The starting design is a 79-residue helical minibinder, modelled against an iron-containing redox enzyme family protein from Cyanophyceae.

Target: MAQIMAEELGNGRFKKTHLQLWDNFLTSIGIEPQIFSDSLHPENFNLLAELKQLTLNKPIGYVIGLCGMGGECLCQIYLTAMYKYITLNPYIQSNKETIDWEFWNIHIGEEDIRHRVMVKNAINEIIQAEPSHLPDLAAGYQKAKSNWDEFWGNNYKLAERVKLTAVQ

Starting binder: DDDDDDDDESPSDILDKMWDDLEDSRSVRIFIRLLEYINDDDDDEESAKLSLDIRAEVATNFVMLMGNFFGVDAFYLDS

Computed backbone of the complex, before any changes:
Amino acid sequence: MAQIMAEELGNGRFKKTHLQLWDNFLTSIGIEPQIFSDSLHPENFNLLAELKQLTLNKPIGYVIGLCGMGGECLCQIYLTAMYKYITLNPYIQSNKETIDWEFWNIHIGEEDIRHRVMVKNAINEIIQAEPSHLPDLAAGYQKAKSNWDEFWGNNYKLAERVKLTAVQ
Amino acid sequence: DDDDDDDDESPSDILDKMWDDLEDSRSVRIFIRLLEYINDDDDDEESAKLSLDIRAEVATNFVMLMGNFFGVDAFYLDS
């Protein structure tokens, strides 16, 4: 588990590299990259602060459910859907030859799928060896789902406000 | 003289149901609805660019949250 989580969850260099690839993608489609700022999106900052407190204060089974199952595994599903919808955009389709796809190649490619399967297998092995962790794992997983529902709901409201403003 | 052990739902059975729930969770459906809303497509290039800008902002928030959530803090819990 530790080795798998370290590979995915990032020493600082791995995290920085992935943010660079994201910025490269945005630049290649004519969008100026923005650095995430706590002052711009307070609801997202509150979610991040809560997640950090949970990882510090909860039992290991809970954290594995929160970060492993509800984090790593669920995030791969989100990335796959996001890629699908991005590739359906007519501007993207018209400009696909000039786009820097490396962020997506890494995140929806064979390596990222392998990492999701590795985390799933590790969680299954942990519960097989120590079934007493299952209630904590389930609680952490349910909390992760709740936090993601809130995150996407907040972003839906943001999108509504932006569209209403753009019409004006 | 007790058959309950053979009929009880095992921890692995419960966990398998949780994996099934992950694939079809409510949070995934809320996310898909968001993508459909901001991907209000037509062939007009100006409208397509606007939907791309909104999508990029949402996606940037997600990418930055993922990066911050899975950073050093998650590594600490392994030890």

The binder's first helix lays L15, M18, W19 and L22 across the target surface around M69, C73, I123 and Y141. Its second runs past target Y78, Y85, W152 and Y156, its third reaches from target Y91 to L48 and C67, and its fourth makes limited contact. All structures and effects on binding here are computed, not measured. Each round alters the template, meaning the best design up to that point.

## Round 1

For D53Y with D78F, the predicted change in binding is an increase. In the third helix, binder D53 only grazes target I31, whereas the tyrosine rests against target F36 and V162. Position 78, in the fourth helix, finds no lasting partner with either residue. An aromatic ring plausibly suits that nonpolar patch better than a carboxylate, but the two replacements are not tested apart. Both enter the template.

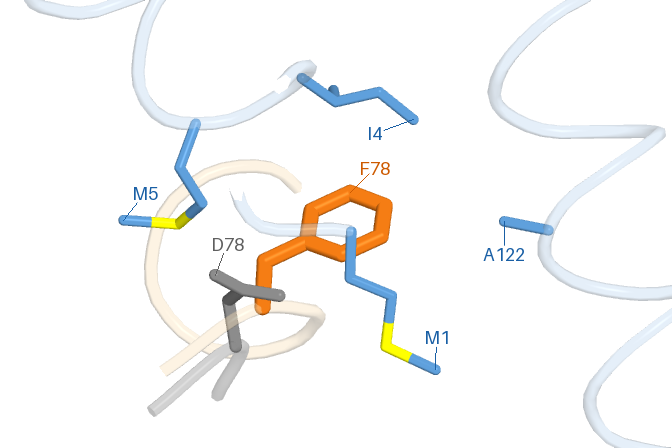
D78F near target M1, I4, M5 and A122, with the old binder laid onto the new pose, the old side chain gray, the new one orange and target residues blue. The close-ups each come from a single predicted structure, whose polar contacts are dashed; only those that persist from model to model count as bonds in the text.

## Round 2

With S79F, the binder is expected to bind about as tightly as the template. Neither serine nor phenylalanine at the binder's C-terminus engages the target consistently, and binder Y53 slips away from target V162. Serine stays.

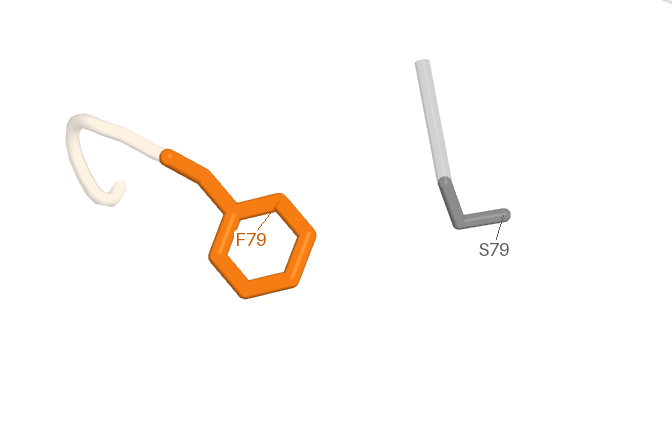
S79F, with the old binder laid onto the new pose and no target residue close enough to draw.

## Round 3

The S25Q variant is predicted to bind on par with the template. In the loop after the first helix, serine brushes target L74, Y141 and K145, while the longer glutamine settles against K145. Nearby, binder S27 loses hydrogen bonds to target K145 and D149, which may cancel any gain. The replacement is dropped.

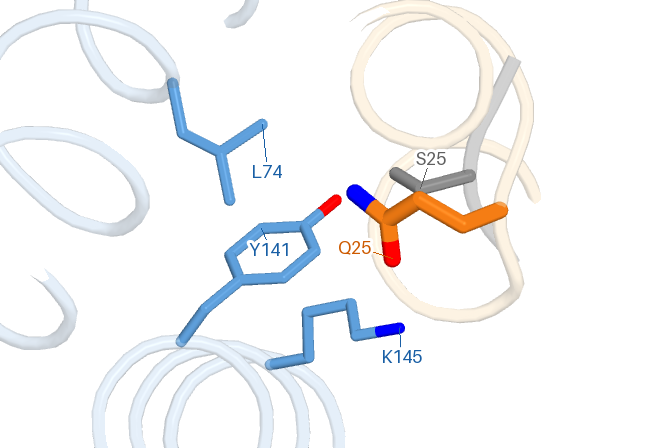
S25Q with target L74, Y141 and K145.

## Round 4

Predicted binding after E36K is about level with the template's. Glutamate and lysine both lean on target Y85 from the second helix, so this contact probably depends little on charge. The template keeps E36.

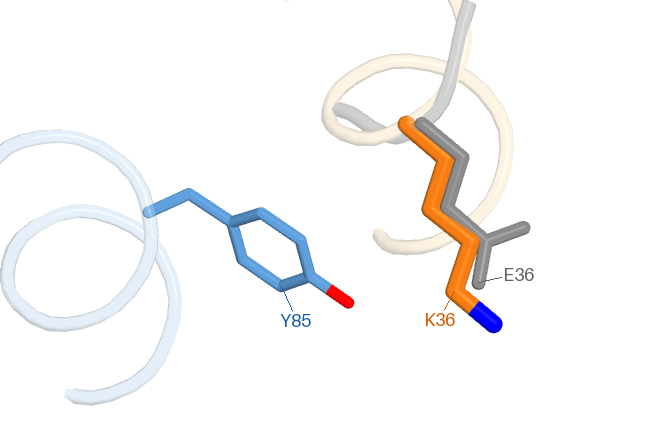
E36K beside target Y85.

## Round 5

Against the template, R26E with N61E computes as flat for binding. The second helix loses the salt bridge from R26 to target D149. In the third, E61 retains the asparagine's contacts with target L40 and F151 and adds hydrogen bonds to target N44 and the H41 backbone. Loss and gain may offset each other, and neither replacement is kept.

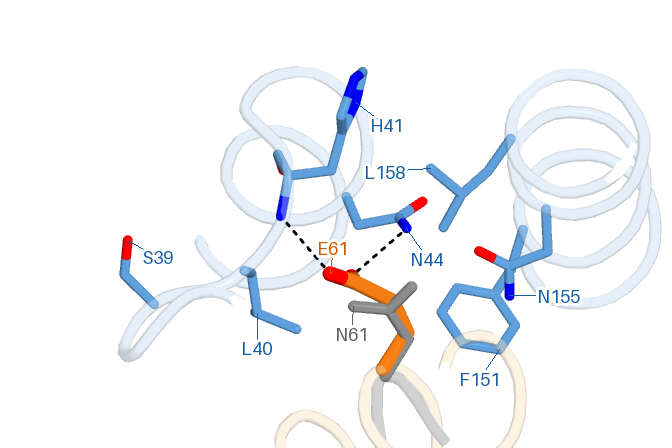
N61E among target S39, L40, H41, N44, F151, N155 and L158.

## Round 6

F31L brings a predicted increase in binding. From the second helix, phenylalanine touches target Y78, A81, M82 and W152, and leucine holds all of these except A81. Meanwhile binder V28 gains contact with target Y78, and binder I30 with target W152. Perhaps the smaller side chain lets the helix seat more comfortably. L31 joins the template.

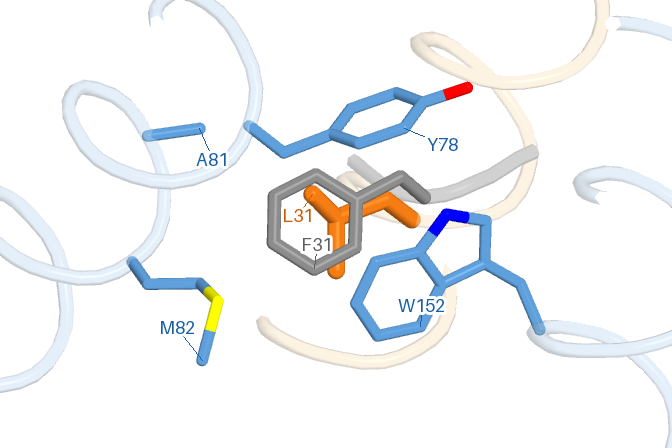
F31L with target Y78, A81, M82 and W152.

## Round 7

With L31M, the binder is expected to bind less tightly. Methionine keeps target Y78 and W152 but trades M82 for A81, and binder N61 loses its hydrogen bond to target N155 while gaining one to N44. Taking all three residues tried here, the site seems to prefer a compact, branched side chain to either a ring or a long flexible chain. Leucine stays.

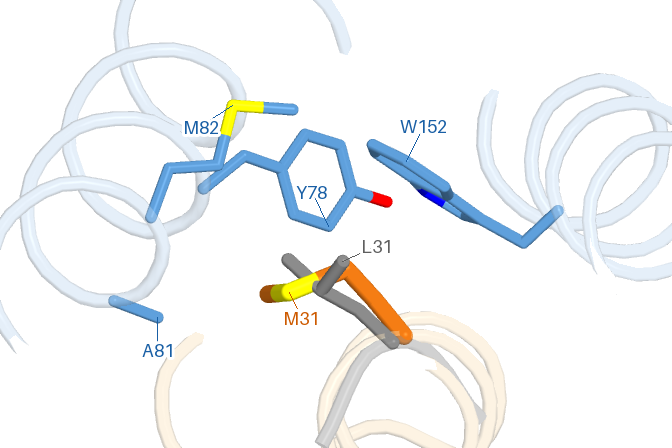
L31M with target Y78, A81, M82 and W152.

## Round 8

The variant carrying F62I and V72S is predicted to bind more weakly than the template. Binder F62, in the third helix, fills a pocket lined by target C75, Y78, L79, M82, W148, F151 and W152. Isoleucine reaches only M82, F151 and W152. In the fourth helix, V72 has no regular partner and serine just skims target T55. An underfilled pocket is the likelier cause, though the pairing leaves that unproven. Both are discarded.

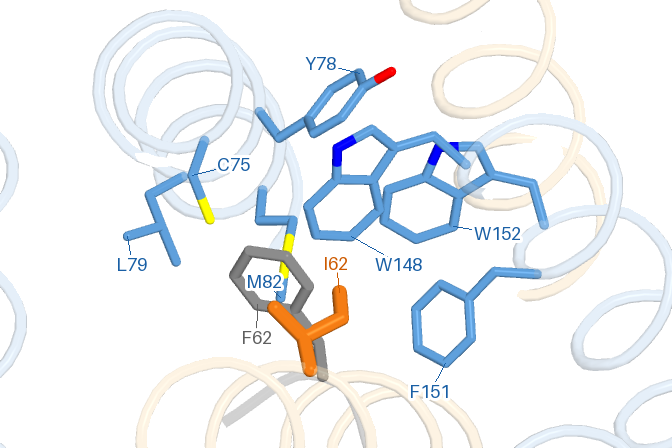
F62I with target C75, Y78, L79, M82, W148, F151 and W152.

## Round 9

Predicted binding after L22M and L65V is better than the template's. At the end of the first helix, methionine keeps the leucine's contacts with target M69, C73, L74, I77 and Y141, but not its backbone hydrogen bond to Y141. In the third helix, V65 preserves contact with target L47, L48, W148 and F151 and adds N44.

Elsewhere, binder L15 gains target M69 and binder E23 gains target I77, while binder D21 loses its hydrogen bond to target Y141 and its salt bridge to K145. Improved nonpolar packing may outweigh those losses, but the contacts cannot assign the credit. Both replacements are carried forward.

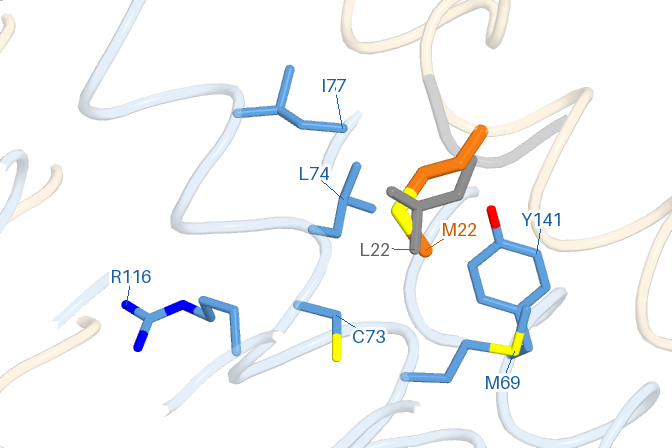
L22M with target M69, C73, L74, I77, R116 and Y141.

## Round 10

L15M with F62M computes as negative for binding. In the first helix, M15 leaves target I123 and N124 for L134 and L137, keeping M69 and I127. M62 reaches most of the phenylalanine's pocket but misses target W148. Binder D21 recovers its polar contacts, evidently without compensating. Either replacement could be responsible, although a second setback involving position 62 suggests that its ring matters. The template is unchanged.

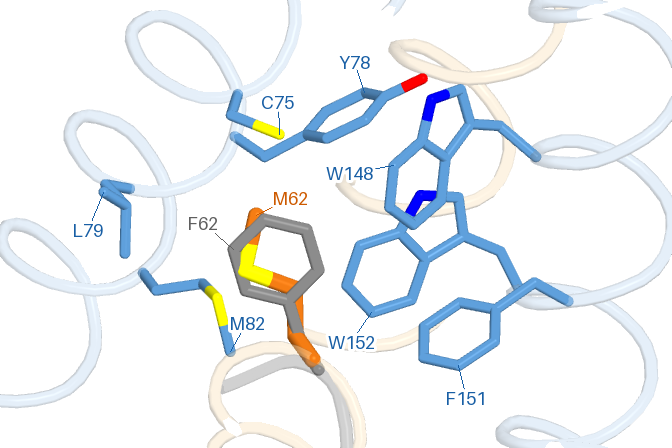
F62M with target C75, Y78, L79, M82, W148, F151 and W152.

## Round 11

For V63Y, the predicted change in binding is a decrease. Valine in the third helix sits against target W22 and F103. Tyrosine keeps both and extends to target H18 and L19, while binder M66 loses its own contact with H18. The ring probably crowds a space that valine already fits, so V63 remains.

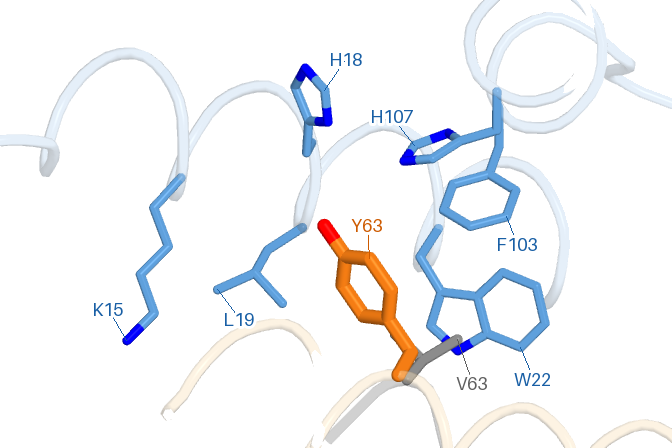
V63Y with target K15, H18, L19, W22, F103 and H107.

## Round 12

With Y37R, the binder is expected to bind less tightly. Tyrosine in the second helix lies along target Y156, A159, E160 and K163. Arginine makes a hydrogen bond to Y156 and a salt bridge to E160 and keeps the backbone hydrogen bond to K163, but gives up packing against A159, E160 and K163. The new polar links, which must compete with water, apparently cannot replace the ring's broad contact. Tyrosine stays.

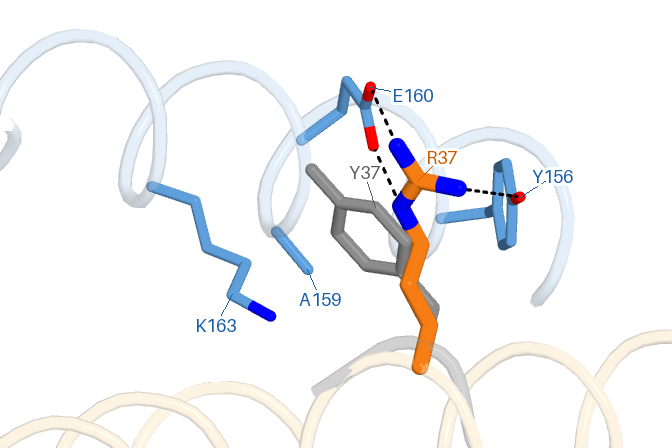
Y37R with target Y156, A159, E160 and K163.

## Round 13

Tried on the current template, S79F is expected to leave binding about where it is. The terminal serine has no stable partner, and phenylalanine makes only glancing contact with target M5. Binder L15 also loses touch with target I123. The replacement is not adopted.

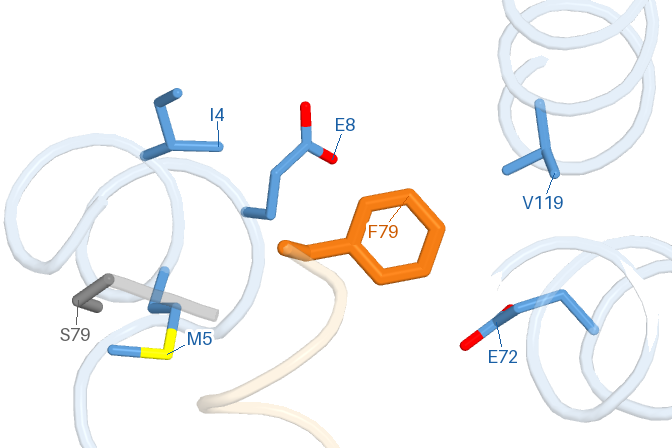
S79F near target I4, M5, E8, E72 and V119, with the old binder laid onto the new pose.

## Round 14

Predicted binding after Y37F and S79F is on par with the template's. Binder F37 reproduces the tyrosine's contacts, including the backbone hydrogen bond to target K163, while F79 now rests on target V119 and A122. Since S79F alone is neutral, position 37 seems to need the ring rather than its hydroxyl. Neither is retained.

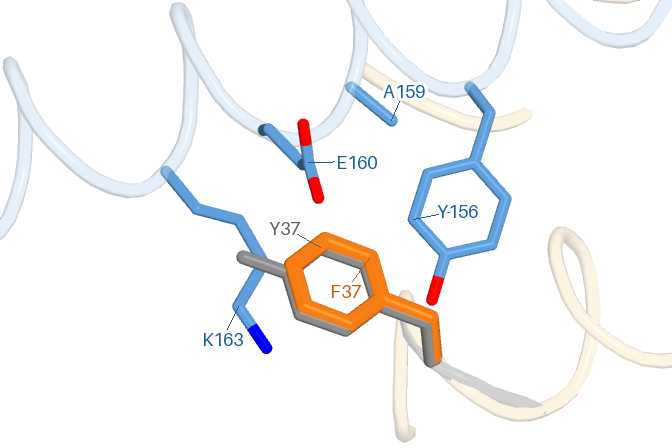
Y37F with target Y156, A159, E160 and K163.

## Round 15

Against the template, E57L computes as flat for binding. From the third helix, glutamate already lies against target F36 and L158, and leucine keeps both and adds S39. Binder N61 shifts its hydrogen bond from target N155 to the H41 backbone. The extra hydrophobicity seems to buy little here, and E57 stays.

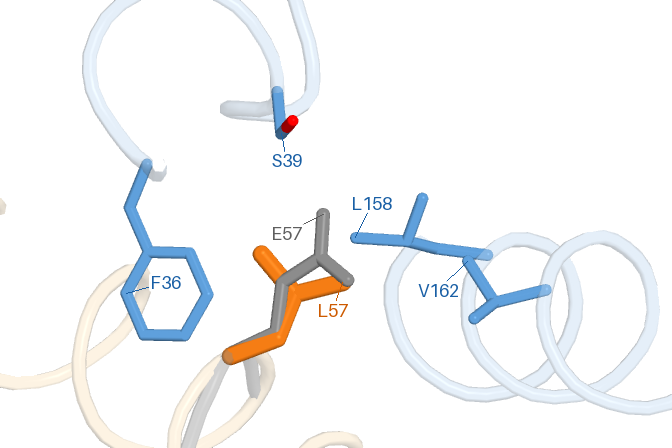
E57L with target F36, S39, L158 and V162.

## What the target wants

The best design is the template from round 9, carrying L22M, F31L, D53Y, L65V and D78F. It is predicted to bind far better than the start, with a confidently modelled interface.

Final binder: DDDDDDDDESPSDILDKMWDDMEDSRSVRILIRLLEYINDDDDDEESAKLSLYIRAEVATNFVMVMGNFFGVDAFYLFS

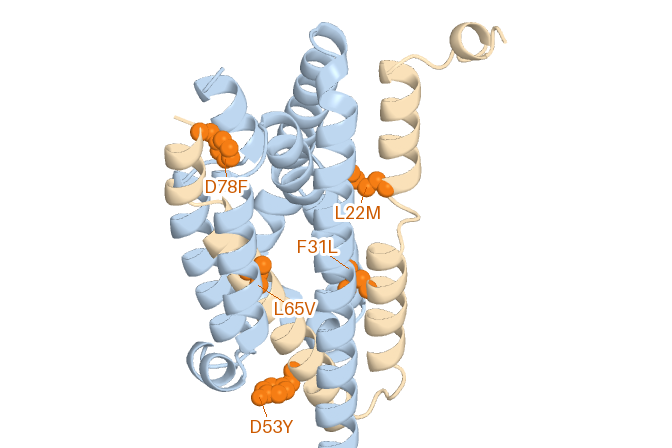
The final complex, with the target pale blue, the binder pale orange and side chains that differ from the start as orange spheres.

The predictions favor a broad nonpolar interface with side chains sized to their sites. In the binder's first helix, L15, M18, W19 and M22 cover the patch around target M69. The second helix does best with a compact leucine at 31, against target Y78 and W152, and an aromatic ring at 37, along target Y156 to K163. In the third, the models favor phenylalanine at 62, in the pocket between target C75 and W152, and a small valine at 63, beside target W22. Binder Y53 on target F36, V65 near target L48, and F78, which in the final model reaches target M5 and T55, belong to the favored set too, though they, like M22, enter only in paired replacements.

The predictions argue against phenylalanine or methionine at binder position 31, arginine at 37, tyrosine at 63 and, less certainly, giving up the ring at 62. The replacements tried at 25, 36, 57 and 79 make little computed difference. On this target, a close hydrophobic fit appears to count for more than added bulk or an extra salt bridge.